Target, a CENP-V/GFA domain-containing protein from Dikarya: MKLTGSCYCRAIEYELNLGSPDDARTSLCHCHNCKKVFGGNYGLTAKVSKDSFHYTKGKPKEHVMDNGSGVNVFREFCDTCGSFILEYGEPVKDKFRYIVWGSLDNPEALPPKGEFFCKERMTWMPEIPNVFHKQEVKE

Starting minibinder: DLENDPNAYEYRFVVDGEVVSGYVNPRNIDELLELIEALRASGLLTADQLDELEFVHDAAARGMR

All structures were computed, and each substitution's effect was judged from the predicted interface rather than measured.

## Design 1

The binder received Pro6His, His57Asn and Gly63Ser. His57 had hydrogen-bonded to target Lys47, while the backbones of Pro6 and Gly63 bonded to target Lys138 and Asn33/Asn67, respectively. The predicted effect was negative. No reliable binding arrangement emerged to explain why, and the starting sequence remained the parent.

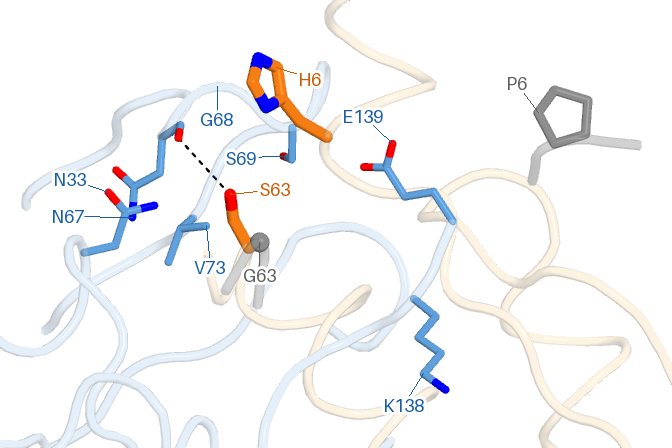
Gly63Ser and Pro6His (old side chains gray, new orange) with target Asn33, Asn67 and Lys138 (blue). Throughout, dashed lines are the polar contacts of just the one model drawn; the description keeps to bonds found in a majority of the models.

## Design 2

Ile29Val changed a first-helix contact with target Pro91. In the second helix, Asp51Met replaced a residue against target Phe132, and His57Tyr one against Lys47 and Phe96. The combination was computed to be favorable and became the parent sequence. Val29 kept its contact, Met51 reached target Arg25, Lys113, Phe116 and Phe132, and Tyr57 added Val92. Methionine probably suited the aromatic patch better than a charged aspartate, though no substitution was isolated.

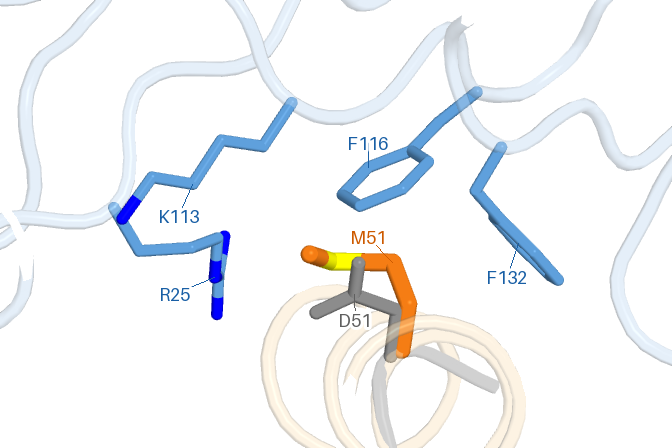
Asp51Met with target Arg25, Lys113, Phe116 and Phe132.

## Design 3

Asp30Gly and Leu33Met altered the first helix, where Asp30 grazed target Lys95 and Leu33 rested on Lys95 and Phe96. Gly63Glu changed the loop residue bonded to target Asn33. A large predicted loss followed, with no dependable pose. Glycine may have loosened the helix, or glutamate crowded the loop.

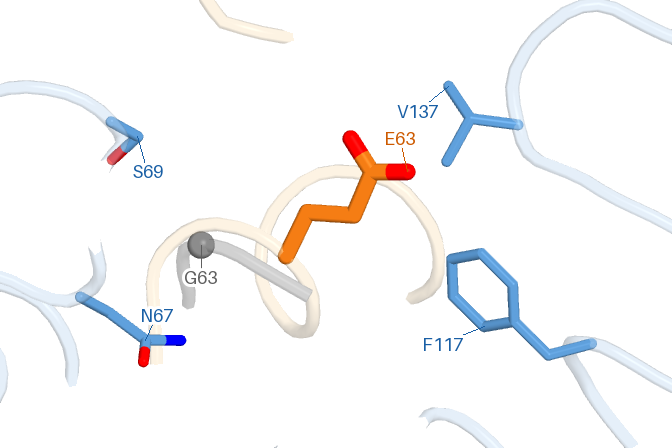
Gly63Glu with target Asn67, Ser69 and Phe117.

## Design 4

Leu33Val, Glu52Tyr and Ala61Gln replaced residues lying against target Lys95/Phe96, Phe132/Lys134 and Val92, respectively. The predicted effect was strongly negative. The binder could not be placed reliably; possibly glutamine needed more room than alanine had occupied.

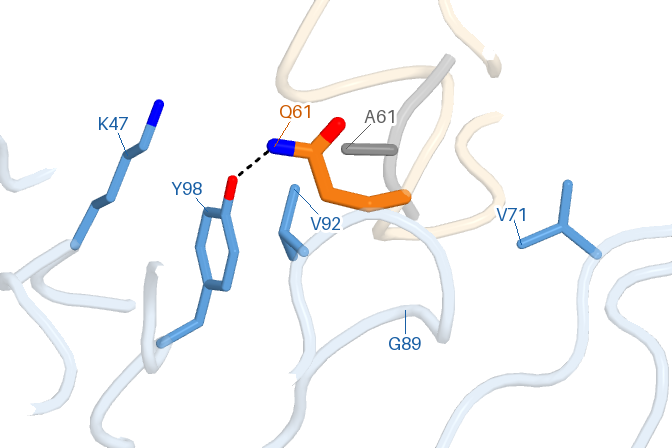
Ala61Gln with target Gly89, Val92 and Tyr98.

## Design 5

Glu52Val changed a contact with target Phe132 and Lys134. Gly63Val and Arg65Glu changed the tail, where both backbones bonded to target Asn33 and Arg65 also touched His32, Gly68 and Ser69. This was computed to be highly unfavorable, and the pose was uncertain. Branched valine may have restricted a turn that glycine allowed.

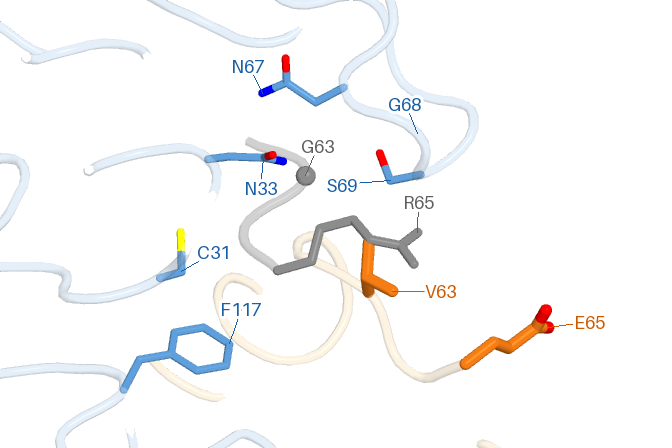
Arg65Glu and Gly63Val laid onto the parent's pose, with target Asn33, Gly68 and Ser69.

## Design 6

Asp30Glu lengthened a side chain skirting target Lys95, and Glu52Arg reversed a charge beside Lys134. Asp58Glu extended the acid that paired with target Arg25 and hydrogen-bonded to Tyr98. The result was a predicted loss. Glu30 made no steady contact, and Glu58 kept the salt bridge but lost the hydrogen bond. Arg52 paired with target Glu139, but repulsion from nearby Lys134 may have offset that.

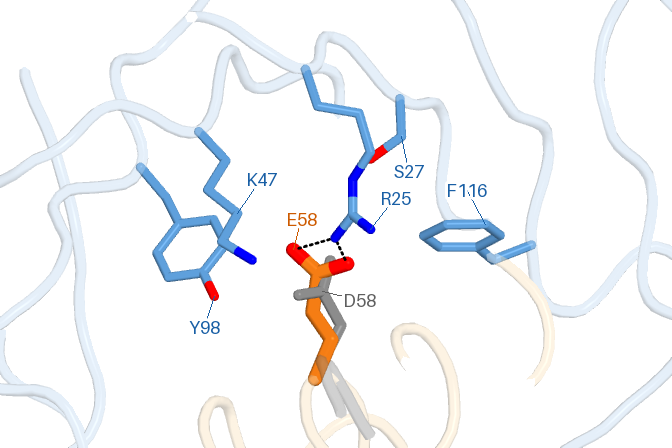
Asp58Glu with target Arg25, Lys47 and Tyr98.

## Design 7

Phe55Trp enlarged the ring set among target Phe116, Phe117, Lys134, Glu136 and Val137. Arg62Met removed the partner of target Glu87, and Arg65Thr changed the terminal residue bonded to His32, Asn33 and Gly68. The predicted effect was neutral, so the parent sequence stayed. Trp55 kept the same neighbors, Met62 lay against target Val73, Glu87, Tyr88 and Tyr98, and Thr65 only brushed Val137. New packing may have balanced the lost polar bonds.

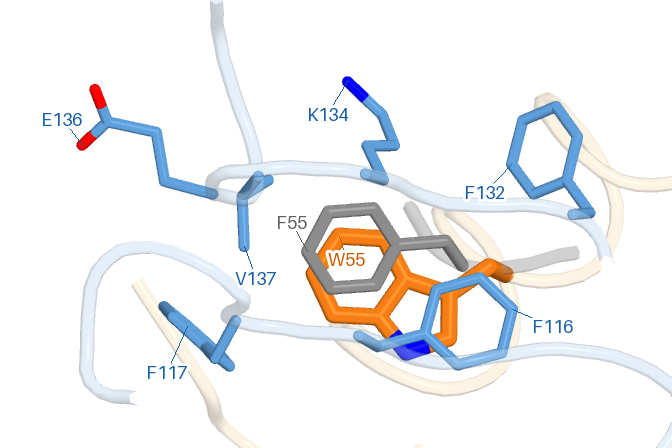
Phe55Trp with target Phe116, Phe117 and Val137.

## Design 8

Asp30Pro, near target Lys95, accompanied Phe55Val at the Phe116/Phe117 patch and Asp58Val at the contact with Arg25 and Tyr98. The predicted loss was large, and no trustworthy complex formed. Losing both a ring and a salt bridge plausibly mattered, and proline could have distorted the helix.

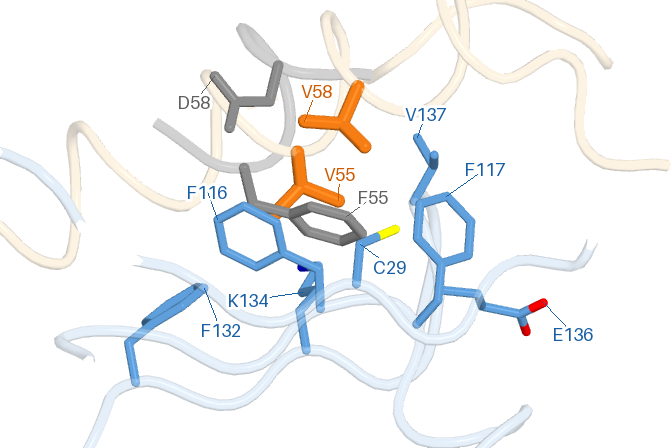
Phe55Val and Asp58Val with target Phe116, Phe117 and Val137.

## Design 9

Phe55His changed the ring on target Phe116 and Phe117, Tyr57Glu the ring on Lys47, Val92 and Phe96, and Ala61Met a small contact with Val92. Together they were computed to be very unfavorable. His55 retained only target Phe116 and Lys134, Glu57 paired with Lys47 but left Val92, and Met61 made only glancing contacts. The new salt bridge apparently could not replace hydrophobic packing.

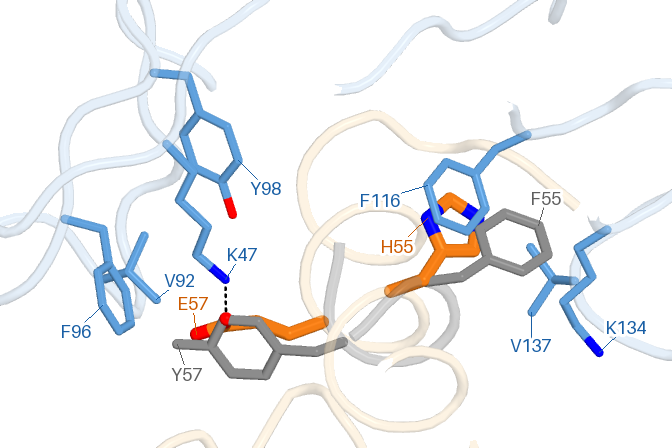
Phe55His and Tyr57Glu with target Lys47, Phe96 and Phe116.

## Design 10

Tyr9Asp replaced a strand residue touching target Lys134. Met51Trp and Phe55Gly changed neighbors on successive helical turns that shared target Phe116. The predicted effect was sharply negative, leaving the pose unresolved. Glycine presumably left a gap that extra bulk one turn away could not fill.

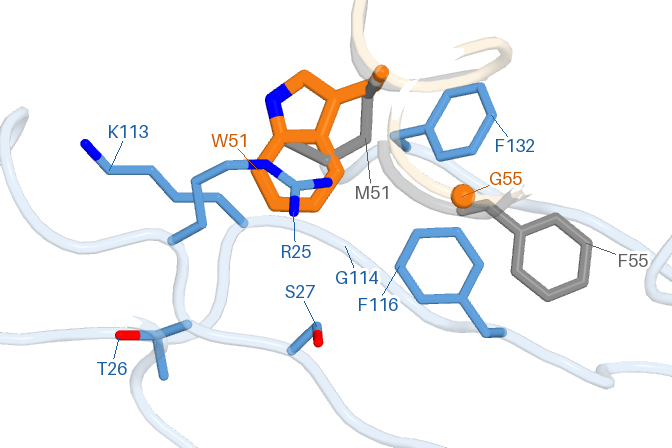
Met51Trp and Phe55Gly with target Arg25, Phe116 and Phe132.

## Design 11

Met51Phe altered the contact with target Phe116 and Phe132, Tyr57Phe removed a hydroxyl near Lys47, and Arg62Gln removed the charge facing Glu87. Neither gain nor loss was predicted, and the parent sequence was kept. Phe51 still covered both target rings, Phe57 kept tyrosine's neighbors, and Gln62 bonded to the backbone of target Gly89. The hydroxyl and the salt bridge both appeared replaceable.

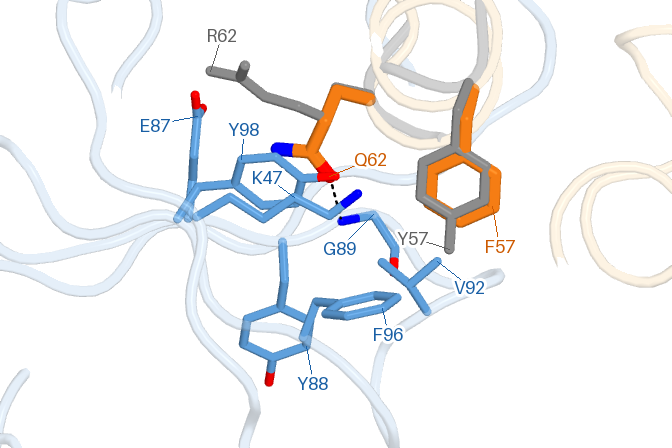
Arg62Gln and Tyr57Phe with target Glu87, Gly89 and Phe96.

## Design 12

Pro6Met changed a loop residue without steady contacts. Met51Ile introduced branching against target Arg25, Lys113, Phe116 and Phe132, and Glu54Phe replaced the acid paired with Arg25 and Lys47. A large loss was predicted. Met6 stayed unengaged, Ile51 retained only the two rings, and Phe54 rested on target Arg25. Leaving this basic patch with one fewer acidic partner was a likely cost.

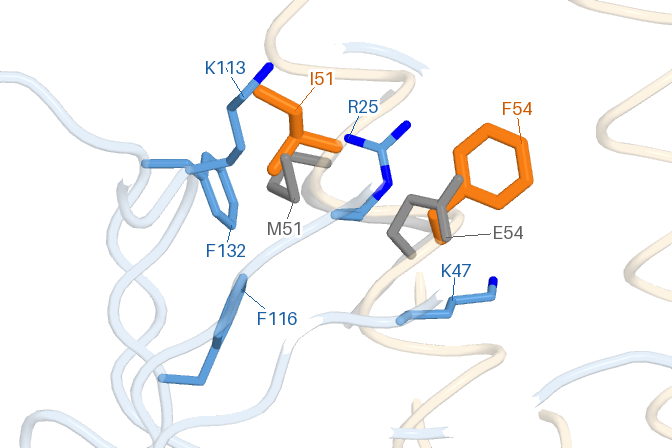
Met51Ile and Glu54Phe with target Arg25, Lys47 and Phe132.

## Design 13

Gly63His, Met64Trp and Arg65Ser rebuilt the tail. Met64 had lain on target Cys29, Cys31, Phe116 and Phe117, flanked by backbone bonds to His32 and Asn33. The set was computed to be strongly unfavorable. His63 touched target Asn67, Trp64 moved to Ser69, and Ser65 scarcely made contact. The bulky rings probably displaced the tail.

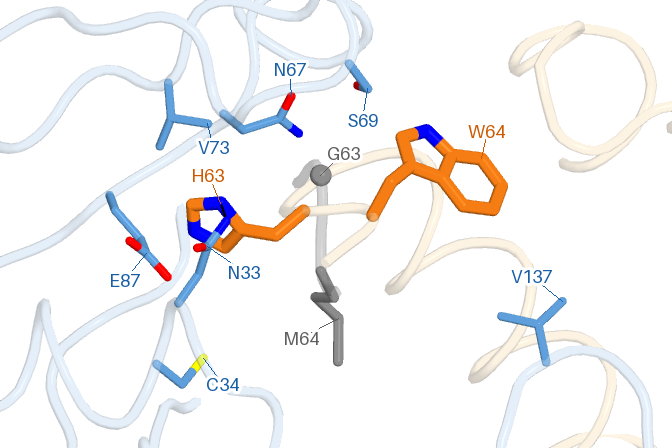
Met64Trp and Gly63His with target Asn33, Asn67 and Ser69.

## Design 14

Met51Phe and Phe55His changed the pair covering target Phe116, while Arg65Lys changed the residue on Gly68 and Ser69. The predicted effect was markedly negative, with no credible pose. Since Phe51 and a different replacement at 65 had been tolerated, the smaller, more polar His55 was the likeliest cause.

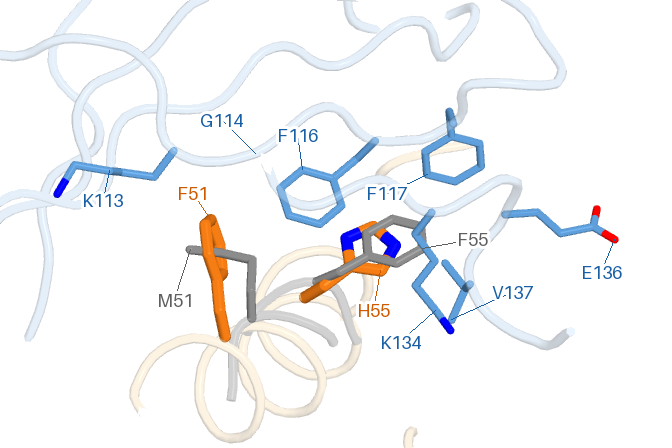
Phe55His and Met51Phe with target Lys113, Phe116 and Phe117.

## Design 15

Tyr9Phe removed a hydroxyl near target Lys134. Leu33Glu and Phe55Asp put acids where hydrophobic side chains had met target Phe96 and Phe116/Phe117. This gave a large predicted loss and no settled pose. Burying charges against aromatic surfaces was probably costly.

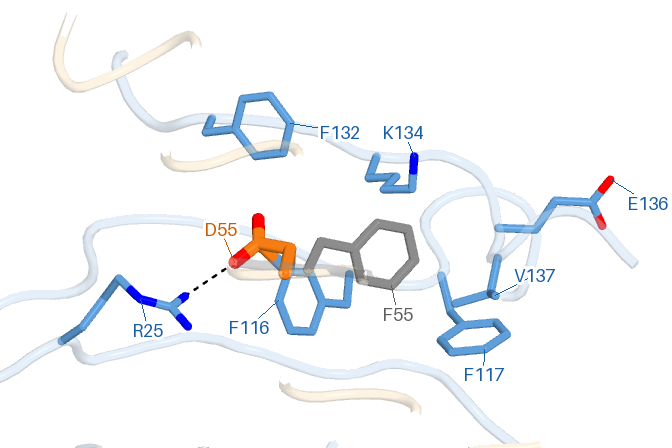
Phe55Asp with target Phe116, Phe117 and Val137.

## Design 16

Glu10Gln and Asn28Thr changed strand and loop residues lacking steady contacts. Met64Gln made the residue on target Cys29, Cys31, Phe116 and Phe117 polar. The predicted effect was positive, and this became the parent sequence. Thr28 stayed free and Gln64 kept only target Cys29, but Gln10 lay against Lys138 and hydrogen-bonded with Lys134, Val137 and Glu139. Removing a negative charge may have let the strand approach the target's C-terminal segment, although Glu10Gln was not tried alone.

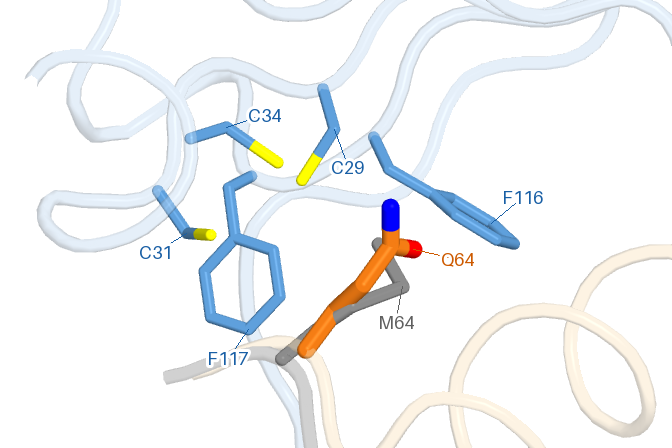
Met64Gln with target Cys29, Cys31 and Phe117.

## Design 17

Val15Leu and Ala47Glu changed strand and helix residues with no steady target contact, and Pro26Ala changed a loop residue against target Val71. A predicted gain resulted, and all three were carried forward. Leu15 and Glu47 remained unengaged, and Ala26 only grazed target Val71 and Pro91, so their contacts did not explain it. Elsewhere, binder Met51 regained target Arg25 and binder Arg65 bonded again to His32.

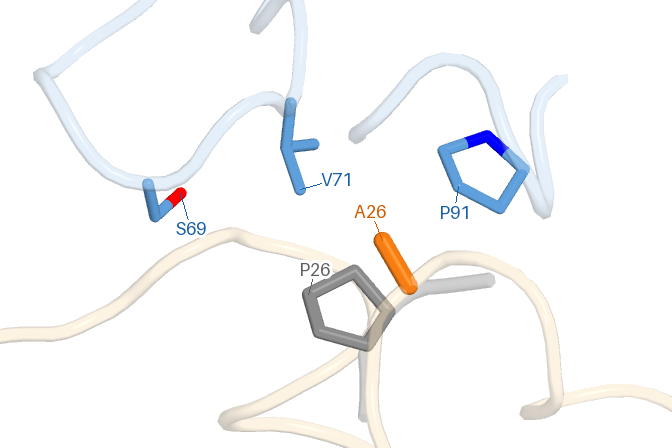
Pro26Ala with target Ser69, Val71 and Pro91.

## What the predictions favored

Design 17 was best overall, combining the substitutions of designs 2, 16 and 17 for a large predicted gain over the start and a confidently modelled interface.

Final sequence: DLENDPNAYQYRFVLDGEVVSGYVNARTVDELLELIEALRASGLLTEDQLMELEFVYDAAARGQR

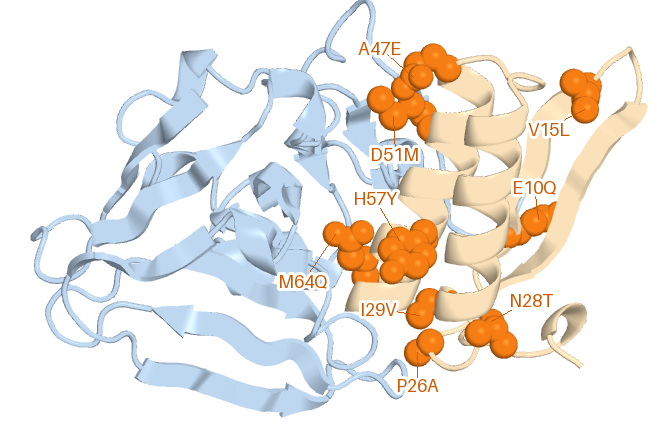
The final complex, with the target pale blue, the binder pale orange and changed side chains as orange spheres.

Because substitutions came in groups, each positional preference was an inference. The binder's second helix carried much of the interface. Predictions favored phenylalanine or tryptophan at 55 and methionine or phenylalanine at 51, over target Phe116 and Phe132, with tyrosine or phenylalanine at 57 against Val92 and Phe96. They also favored binder Glu54 and Asp58 facing the basic patch of target Arg25 and Lys47, and Glu52 beside Lys134.

At the edges, the preferred designs had binder Gln10 along the target's C-terminal segment, Leu33 against target Lys95, small Ala61, and Gly63 in a tail bonded through its backbone. Position 62 tolerated arginine, methionine or glutamine. The predictions argued against small or polar residues at 55, loss of the acids at 54 and 58, any tested replacement of Gly63, and bulky rings in the tail.